Redesigning a minibinder against dCMP deaminase

The target was dCMP deaminase, an enzyme that converts dCMP to dUMP. Its binding site was a largely helical surface bordered by a strand and a loop.

The target sequence, which may represent one domain of the protein: MNKKLENRCSWQEYFMRLCETVAERGTCDRAYVGAIIVNSENRIVSTGYNGSISGDKHCSEVGHEMRDGHCIRTIHAEQNALYYCAKEGISVKDCSIYVTHFPCLNCTKAIIQAGIKHIYYRTGYRIDEYAIKLLQSSNVLYTKL

The 65-residue starting binder: GNNILEKSNEEGVFLIKREDGKYEVERQEDKTNLHPEYADMIGTFVDKELAEKIYEAVIKIEKEQ

A model of the two together, with the target as the first chain:
Amino acid sequence: MNKKLENRCSWQEYFMRLCETVAERGTCDRAYVGAIIVNSENRIVSTGYNGSISGDKHCSEVGHEMRDGHCIRTIHAEQNALYYCAKEGISVKDCSIYVTHFPCLNCTKAIIQAGIKHIYYRTGYRIDEYAIKLLQSSNVLYTKL
Amino acid sequence: GNNILEKSNEEGVFLIKREDGKYEVERQEDKTNLHPEYADMIGTFVDKELAEKIYEAVIKIEKEQ
């Protein structure tokens, strides 16, 4: 078997595996969600995982605050990755974002408006059809890995 | 510069602490002469524990290839 000669995983699989590593840092035991933003030079410029606002207690410490079946204590992985860029002055225009889970409608809007052009995701559960419409009309690609 | 090589591995993966306190993970594609100078950056991270987990994850991927 000659796997070591030509058996390189794609950059997409590479980054998704790193995105899953980021997700392991999540602080909400109802979902471990990770996100990474990658530029055209295949460099990770930002990461995020679902977690409480800086300085607030984690769900594992104090339990969840539930609304409509969702914990509302945490900021989504995608938003944390985007807010890190805002805080650090890093442009994400024309970048790709890798997410373990297809983004909700609000995160989809944020990704589009930030100038990201491609979403890669591992898992899609009850994908919002309006999010798909927005991605298509904004020419933002989305690819399940 | 004043960057510090924190960890290195025979798969050509490097963890570097920058002068500004951030961490870089680098990977060398051509493994015939391992040196950080020949490696390409995978990413920059503020959190040391995350950077170390990414370093280990990159090594695991490189071993599988």

All structures and binding changes described here were computed, and none was confirmed by measurement.

In the starting model, the binder's helix lay across the target's Tyr14, Arg17, Leu18, Thr21, Val22 and Arg25, with acidic side chains meeting the arginines. The binder's fourth strand formed backbone hydrogen bonds with the target's strand at Ile44, and its C-terminus reached the target's Arg8 and Cys9. Each candidate was built on the current lead, initially this starting design, and compared with it. Substitutions always refer to the binder.

The first candidate was E29R+L50F. The binder's Glu29, in a loop, only grazed the target's Arg8, while Leu50, in the helix, packed against the target's Val22 and Thr47. With these substitutions, the binder was predicted to bind much more weakly. Arg29 made a backbone hydrogen bond to Arg8, Phe50 kept Thr47 but lost Val22, and the binder's salt bridges from Lys22 to Glu88 and from Glu49 to Arg25 disappeared. A bulky ring may have shifted the pose, or the added positive charge may have suited Arg8 poorly; the two could not be separated.

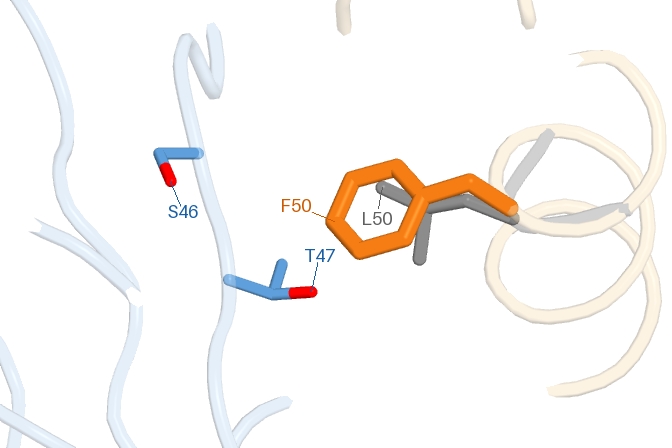
L50F near the target's Ser46 and Thr47, with the old binder laid onto the new pose, the old side chain gray, the new one orange and target residues blue. In every panel, a dashed line is a polar contact in that particular model; the discussion ignores those that don't recur across predictions.

Next came I61Y, at a helix position where isoleucine packed against the target's Tyr14 and Arg17. Modeling suggested that the binder lost a great deal of affinity. No reliable bound arrangement emerged, so the new contacts were unknown. Tyrosine may have been too large for the space between those target side chains.

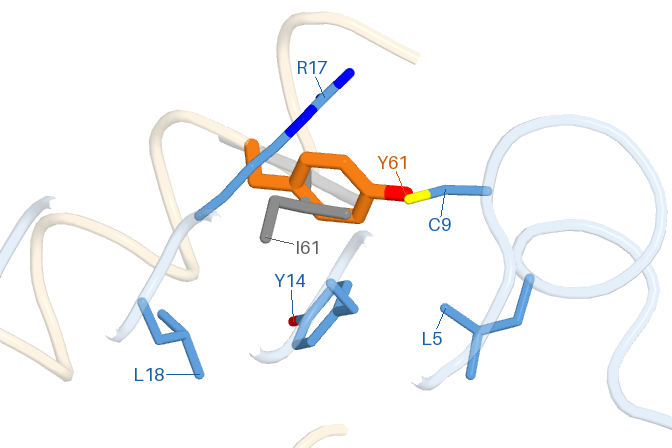
I61Y beside the target's Tyr14, Arg17 and Leu18.

E64D shortened an acidic side chain near the end of the binder's helix, where Glu64 formed a salt bridge with the target's Arg17. This was predicted to make it bind worse. Asp64 still formed the bridge, and the binder's Ile61 added packing against Leu18, so the contacts did not explain the decline. Glutamate's longer reach may have allowed a more comfortable geometry.

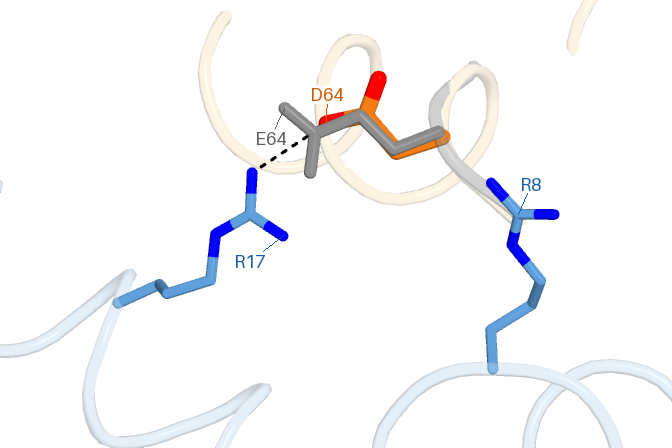
E64D with the target's Arg8 and Arg17.

R27L+I42K altered the binder's sheet. Arg27, in the third strand, sat near the like-charged target residue Arg8. Ile42, in the fourth, packed against the target's Trp11 and paired through its backbone with Ile44. Predicted binding by this variant surpassed that of the starting design, and it became the current lead.

Leu27 packed against the target's Tyr14. Lys42 kept the backbone pairing, extended it to Asn42 and lay against Arg43 despite their shared charge. The binder's Met41 moved from Arg43 onto Trp11 and Phe15, and its Glu62 gained a salt bridge with Arg8. Relief of repulsion and better coverage of the aromatic rings were plausible reasons, although neither substitution was tested alone.

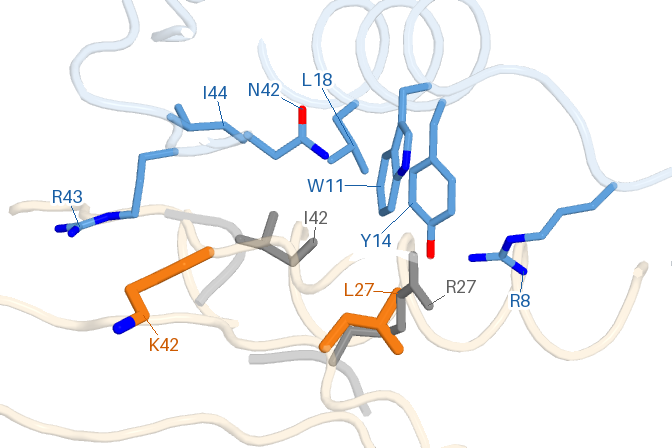
R27L+I42K among the target's Arg8, Trp11, Tyr14, Asn42, Arg43 and Ile44.

K42R+G43S revisited the binder's fourth strand, where Lys42 paired with the target's Asn42 and Ile44 and rested on Arg43, and Gly43 scarcely reached Ile44. Computed affinity worsened. Ser43 packed against Ile44, but the binder's Phe45 lost that contact, and Arg42 no longer bonded to the backbone of Asn42. The binder's Arg18 also came near the target's Arg43. Looser strand pairing or crowded positive charges may have outweighed a new salt bridge from the binder's Glu24 to Arg43.

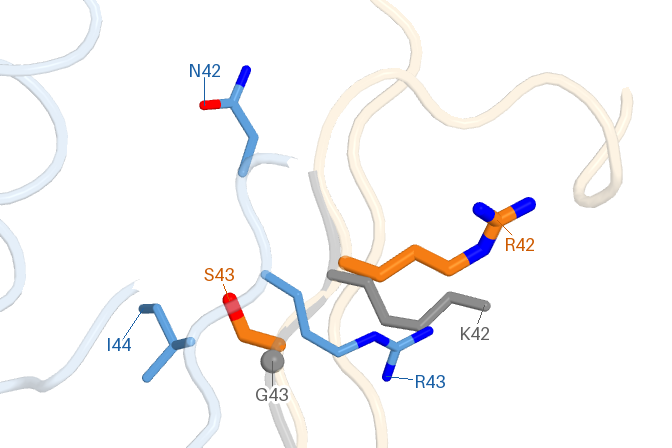
K42R+G43S alongside the target's Asn42, Arg43 and Ile44.

E29L replaced a binder loop residue that had no consistent target contact in the current lead. With leucine present, the binder's hold was expected to tighten, and this candidate became the current lead. Leu29 packed against the target's Arg8, and the binder's Leu27 now reached Trp11 too. Arginine carries a hydrocarbon stem beneath its charged tip, so it can offer useful surface to a nonpolar neighbor. That packing probably helped.

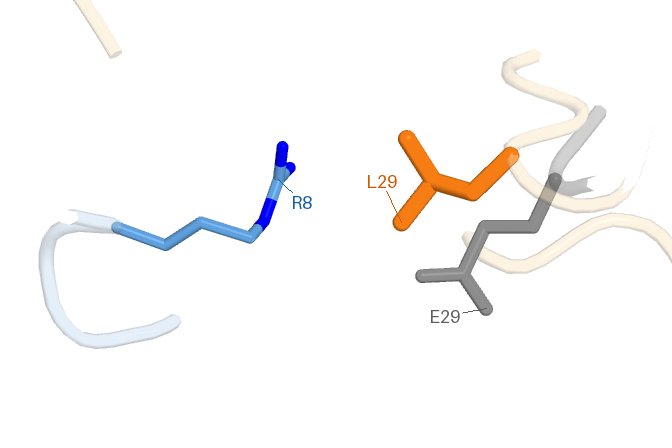
E29L next to the target's Arg8.

K60Q removed a positive charge from the binder's helix, where Lys60 lay close to the target's Arg17. The resulting binder was predicted to bind about as strongly as before, and the substitution was not kept. Gln60 hardly met Arg17. A flexible lysine at the edge of an interface can turn toward water, so there may have been little repulsion to relieve.

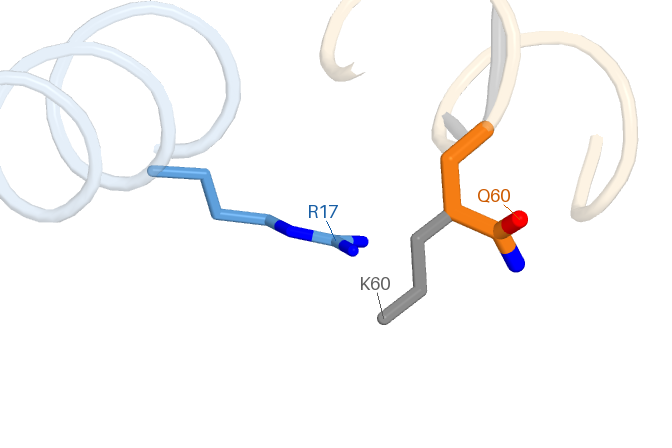
K60Q near the target's Arg17.

M41Q changed the binder strand residue that packed against the target's Trp11 and Phe15. Modeling indicated a loss of affinity. Gln41 still touched both rings, and added hydrogen bonds to Tyr14 and the backbone of Asn42. However, its binder neighbors Asp40 and Lys42 lost their backbone bonds to Asn42, and Asp40 left Trp11. The new hydrogen bonds probably did not repay the disturbed strand and the cost of stripping water from an amide among aromatic rings.

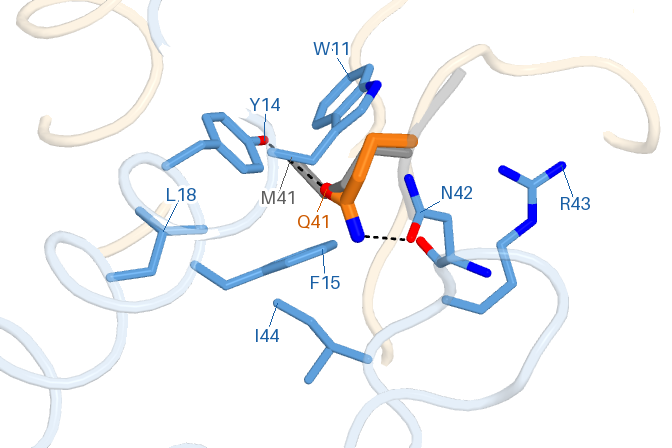
M41Q among the target's Trp11, Tyr14, Phe15 and Asn42.

E62N acted on the binder's helix, where Glu62 formed a salt bridge with the target's Arg8 and both packed against and hydrogen-bonded to Tyr14. In the prediction, it made the binder bind far worse. Asn62 hydrogen-bonded to both residues but lacked the salt bridge and the packing. Hydrogen bonding alone apparently could not replace glutamate's charge and length.

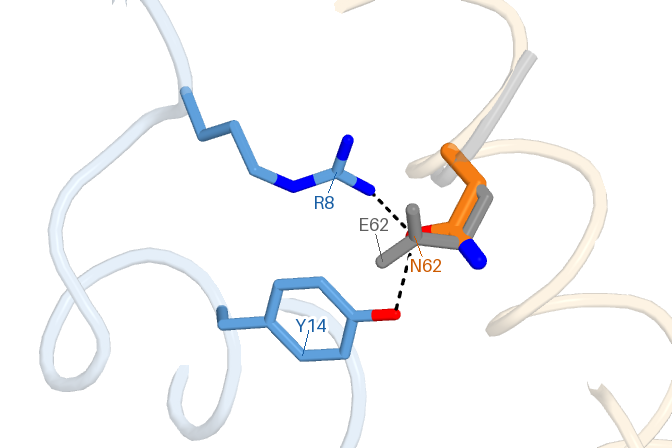
E62N with the target's Arg8 and Tyr14.

E37F put an aromatic ring in a binder loop, where Glu37 only brushed the target's Arg43. Computed binding resembled that of the current lead, which stayed in place. Phe37 found no lasting partner on the target, suggesting that this position lay too far out for a hydrophobic group to help.

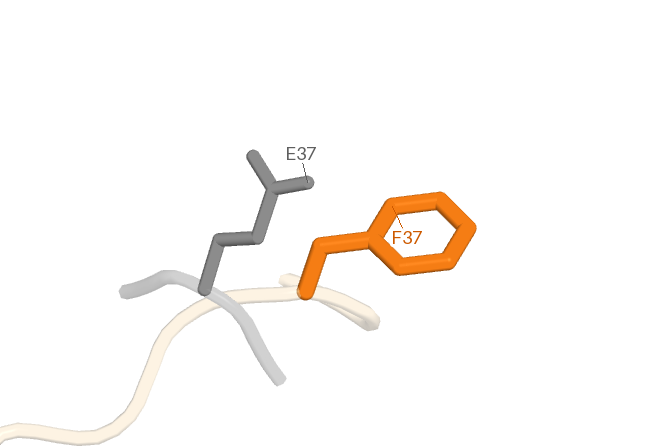
E37F, with no target residue close enough to be drawn.

D47G+E49I changed the binder's Asp47, in the loop before the helix, and Glu49, in the helix itself. Both formed salt bridges with the target's Arg25, and Glu49 also packed against it. Predicted affinity fell sharply, and the model could not place the binder with confidence. Arg25 may have needed an acidic partner, or glycine may have loosened the approach to the helix.

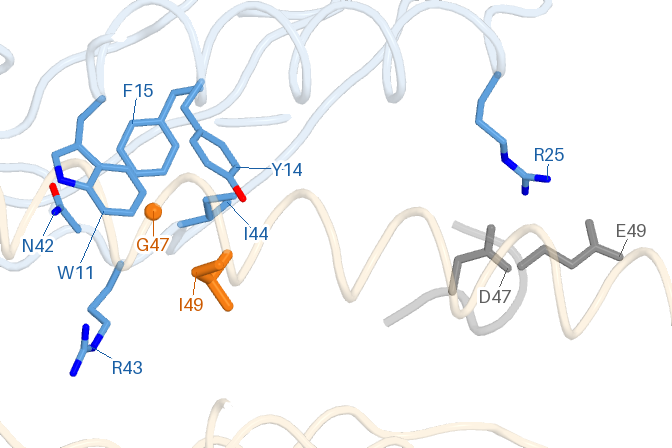
D47G+E49I laid onto the earlier design's pose, with the target's Arg25 among the residues drawn.

E49K reversed the charge of the binder's Glu49, which packed against and salt-bridged to the target's Arg25, while leaving Asp47 intact. The binder's grip was expected to hold about steady, and the lead was unchanged. Lys49 made little contact with Arg25, so this bridge seemed dispensable while Asp47 remained. That cast suspicion on D47G, or on losing both acids, in the previous candidate, though it did not clear isoleucine at position 49.

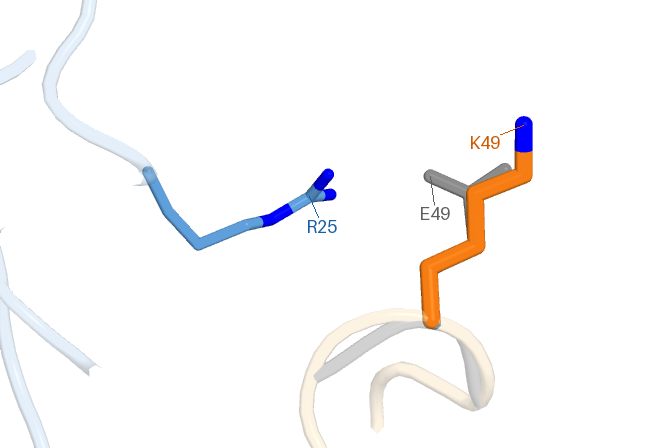
E49K beside the target's Arg25.

K53M replaced a binder helix lysine that packed against the target's Arg25. Predicted binding was roughly as strong as before, and the substitution was not carried forward. Met53 packed against both Arg25 and Thr21. Lysine's hydrocarbon stem probably already did much of the work that methionine could do here.

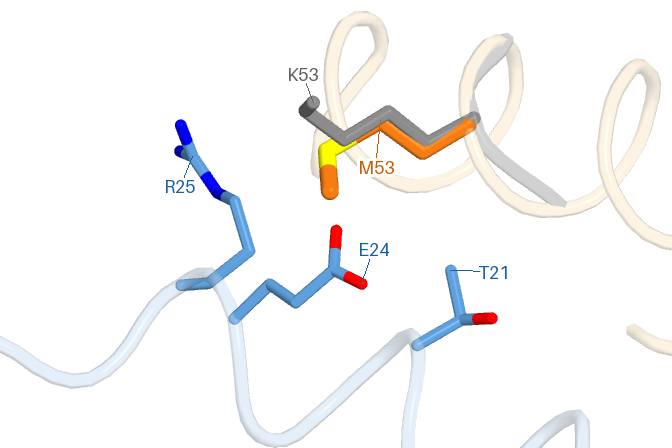
K53M by the target's Thr21, Glu24 and Arg25.

E62L put a nonpolar side chain in place of the binder glutamate that engaged the target's Arg8 and Tyr14. Modeling suggested a large drop in affinity. Leu62 only skimmed Leu5, Arg8 and Tyr14, while the binder's Leu27 lost Tyr14 and its Leu29 lost Arg8. Glu62 may therefore have held these target side chains where the leucines could pack against them.

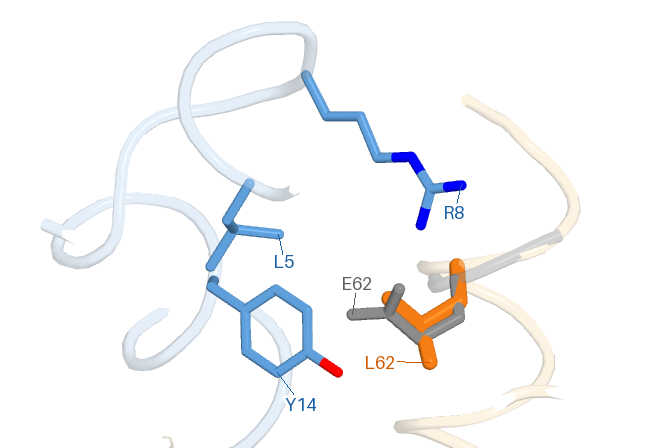
E62L with the target's Leu5, Arg8 and Tyr14.

E62W exchanged the same glutamate, with its salt bridge to the target's Arg8 and hydrogen bond to Tyr14, for a large aromatic residue. This was predicted to make binding much worse. Trp62 packed against Arg8, Trp11 and Tyr14 but supplied neither polar interaction. As with asparagine and leucine, the missing negative charge was the likeliest common cause.

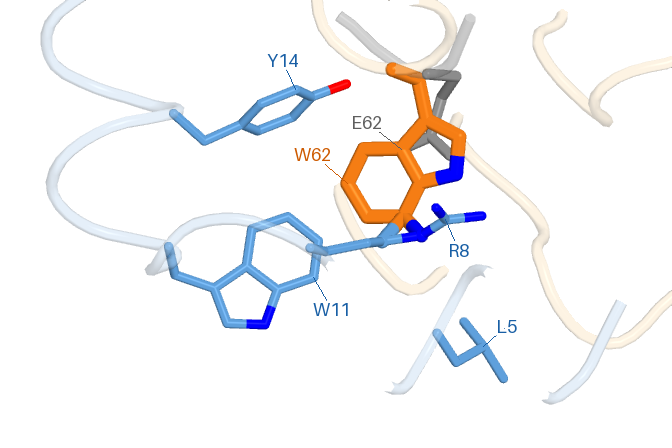
E62W among the target's Leu5, Arg8, Trp11 and Tyr14.

A39Q+V46A altered the binder loops flanking the fourth strand. Ala39 made a backbone hydrogen bond to the target's Arg43, and Val46 packed against Tyr84. Modeled binding was similar to that of the current lead, which was retained. Gln39 packed against Asn42 instead, and Ala46 still reached Tyr84. The binder gained polar contacts to Arg43 from Glu24 and Thr44 but lost packing on Trp11 from Leu27 and Asp40, so gains and losses may have canceled.

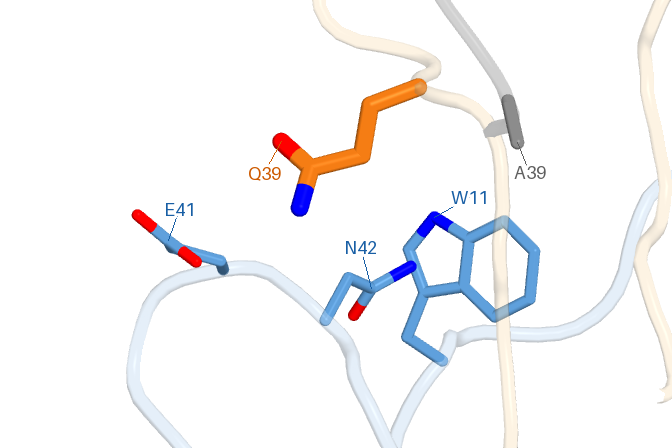
A39Q near the target's Trp11, Glu41 and Asn42, with the old binder laid onto the new pose.

M41L+I61F changed the binder's Met41, which packed against the target's Trp11 and Phe15, and Ile61, which packed against Tyr14 and Arg17. Computed affinity declined. Both replacements kept those partners and Phe61 added Leu18, but the binder's Leu27 lost Trp11 and Tyr14, and Asp40 lost its backbone bond to Asn42. The different shapes may have displaced their neighbors. This fitted the earlier results at both positions, but neither substitution could be blamed alone.

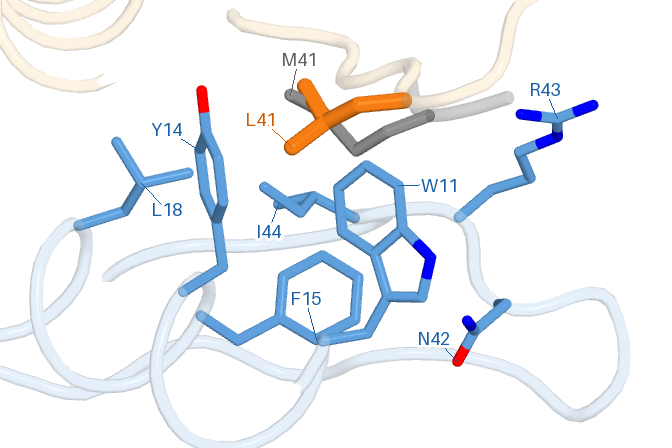
M41L among the target's Trp11, Tyr14, Phe15 and Leu18.

P36A+E62L combined a change at the binder's Pro36, a loop residue in faint contact with the target's Arg43, with replacement of Glu62, the partner of Arg8 and Tyr14. The binder's hold was expected to loosen greatly. Ala36 made no stable contact, Leu62 merely grazed Arg8, and the binder's Leu27 again lost Tyr14. Since E62L alone had produced a large predicted loss, it probably accounted for this one.

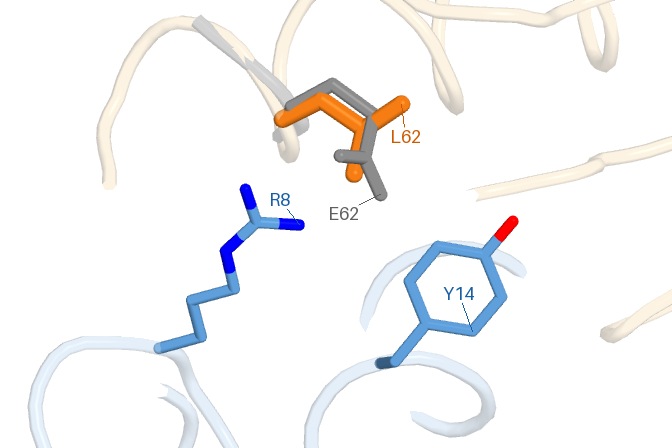
E62L beside the target's Arg8 and Tyr14.

The best design overall carried R27L+E29L+I42K. It had a confidently modeled interface and was predicted to bind better than the starting binder.

Its sequence was: GNNILEKSNEEGVFLIKREDGKYEVELQLDKTNLHPEYADMKGTFVDKELAEKIYEAVIKIEKEQ

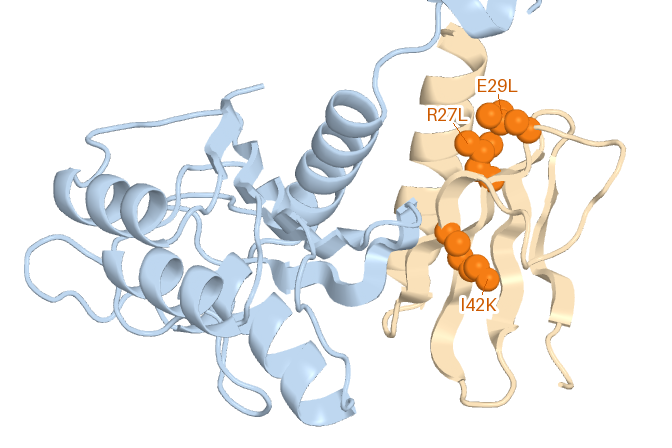
The final complex, with the target pale blue, the binder pale orange and side chains that differ from the start as orange spheres.

The predictions favored a binder that met the target's arginines with well-placed acids. Glutamate at position 62, engaging Arg8 and Tyr14, was the clearest requirement. Glutamate was preferred to aspartate at position 64 opposite Arg17, and keeping an acid opposite Arg25, probably Asp47, appeared important. They also favored moderately sized nonpolar side chains around the target's Arg8, Trp11, Tyr14 and Phe15, namely the binder's Leu27, Leu29, Met41 and Ile61, together with intact backbone pairing to the target's Asn42 and Ile44, which Lys42 supported.

Binder positions 37, 39, 46, 49, 53 and 60 tolerated the changes tried without a predicted gain. The predictions argued against an uncharged residue at 62, glutamine at 41, aromatic bulk at 61 and stripping away both acids facing Arg25. Less certainly, since these changes came in pairs, they disfavored phenylalanine at 50, arginine at 27, 29 or 42, and serine in place of Gly43.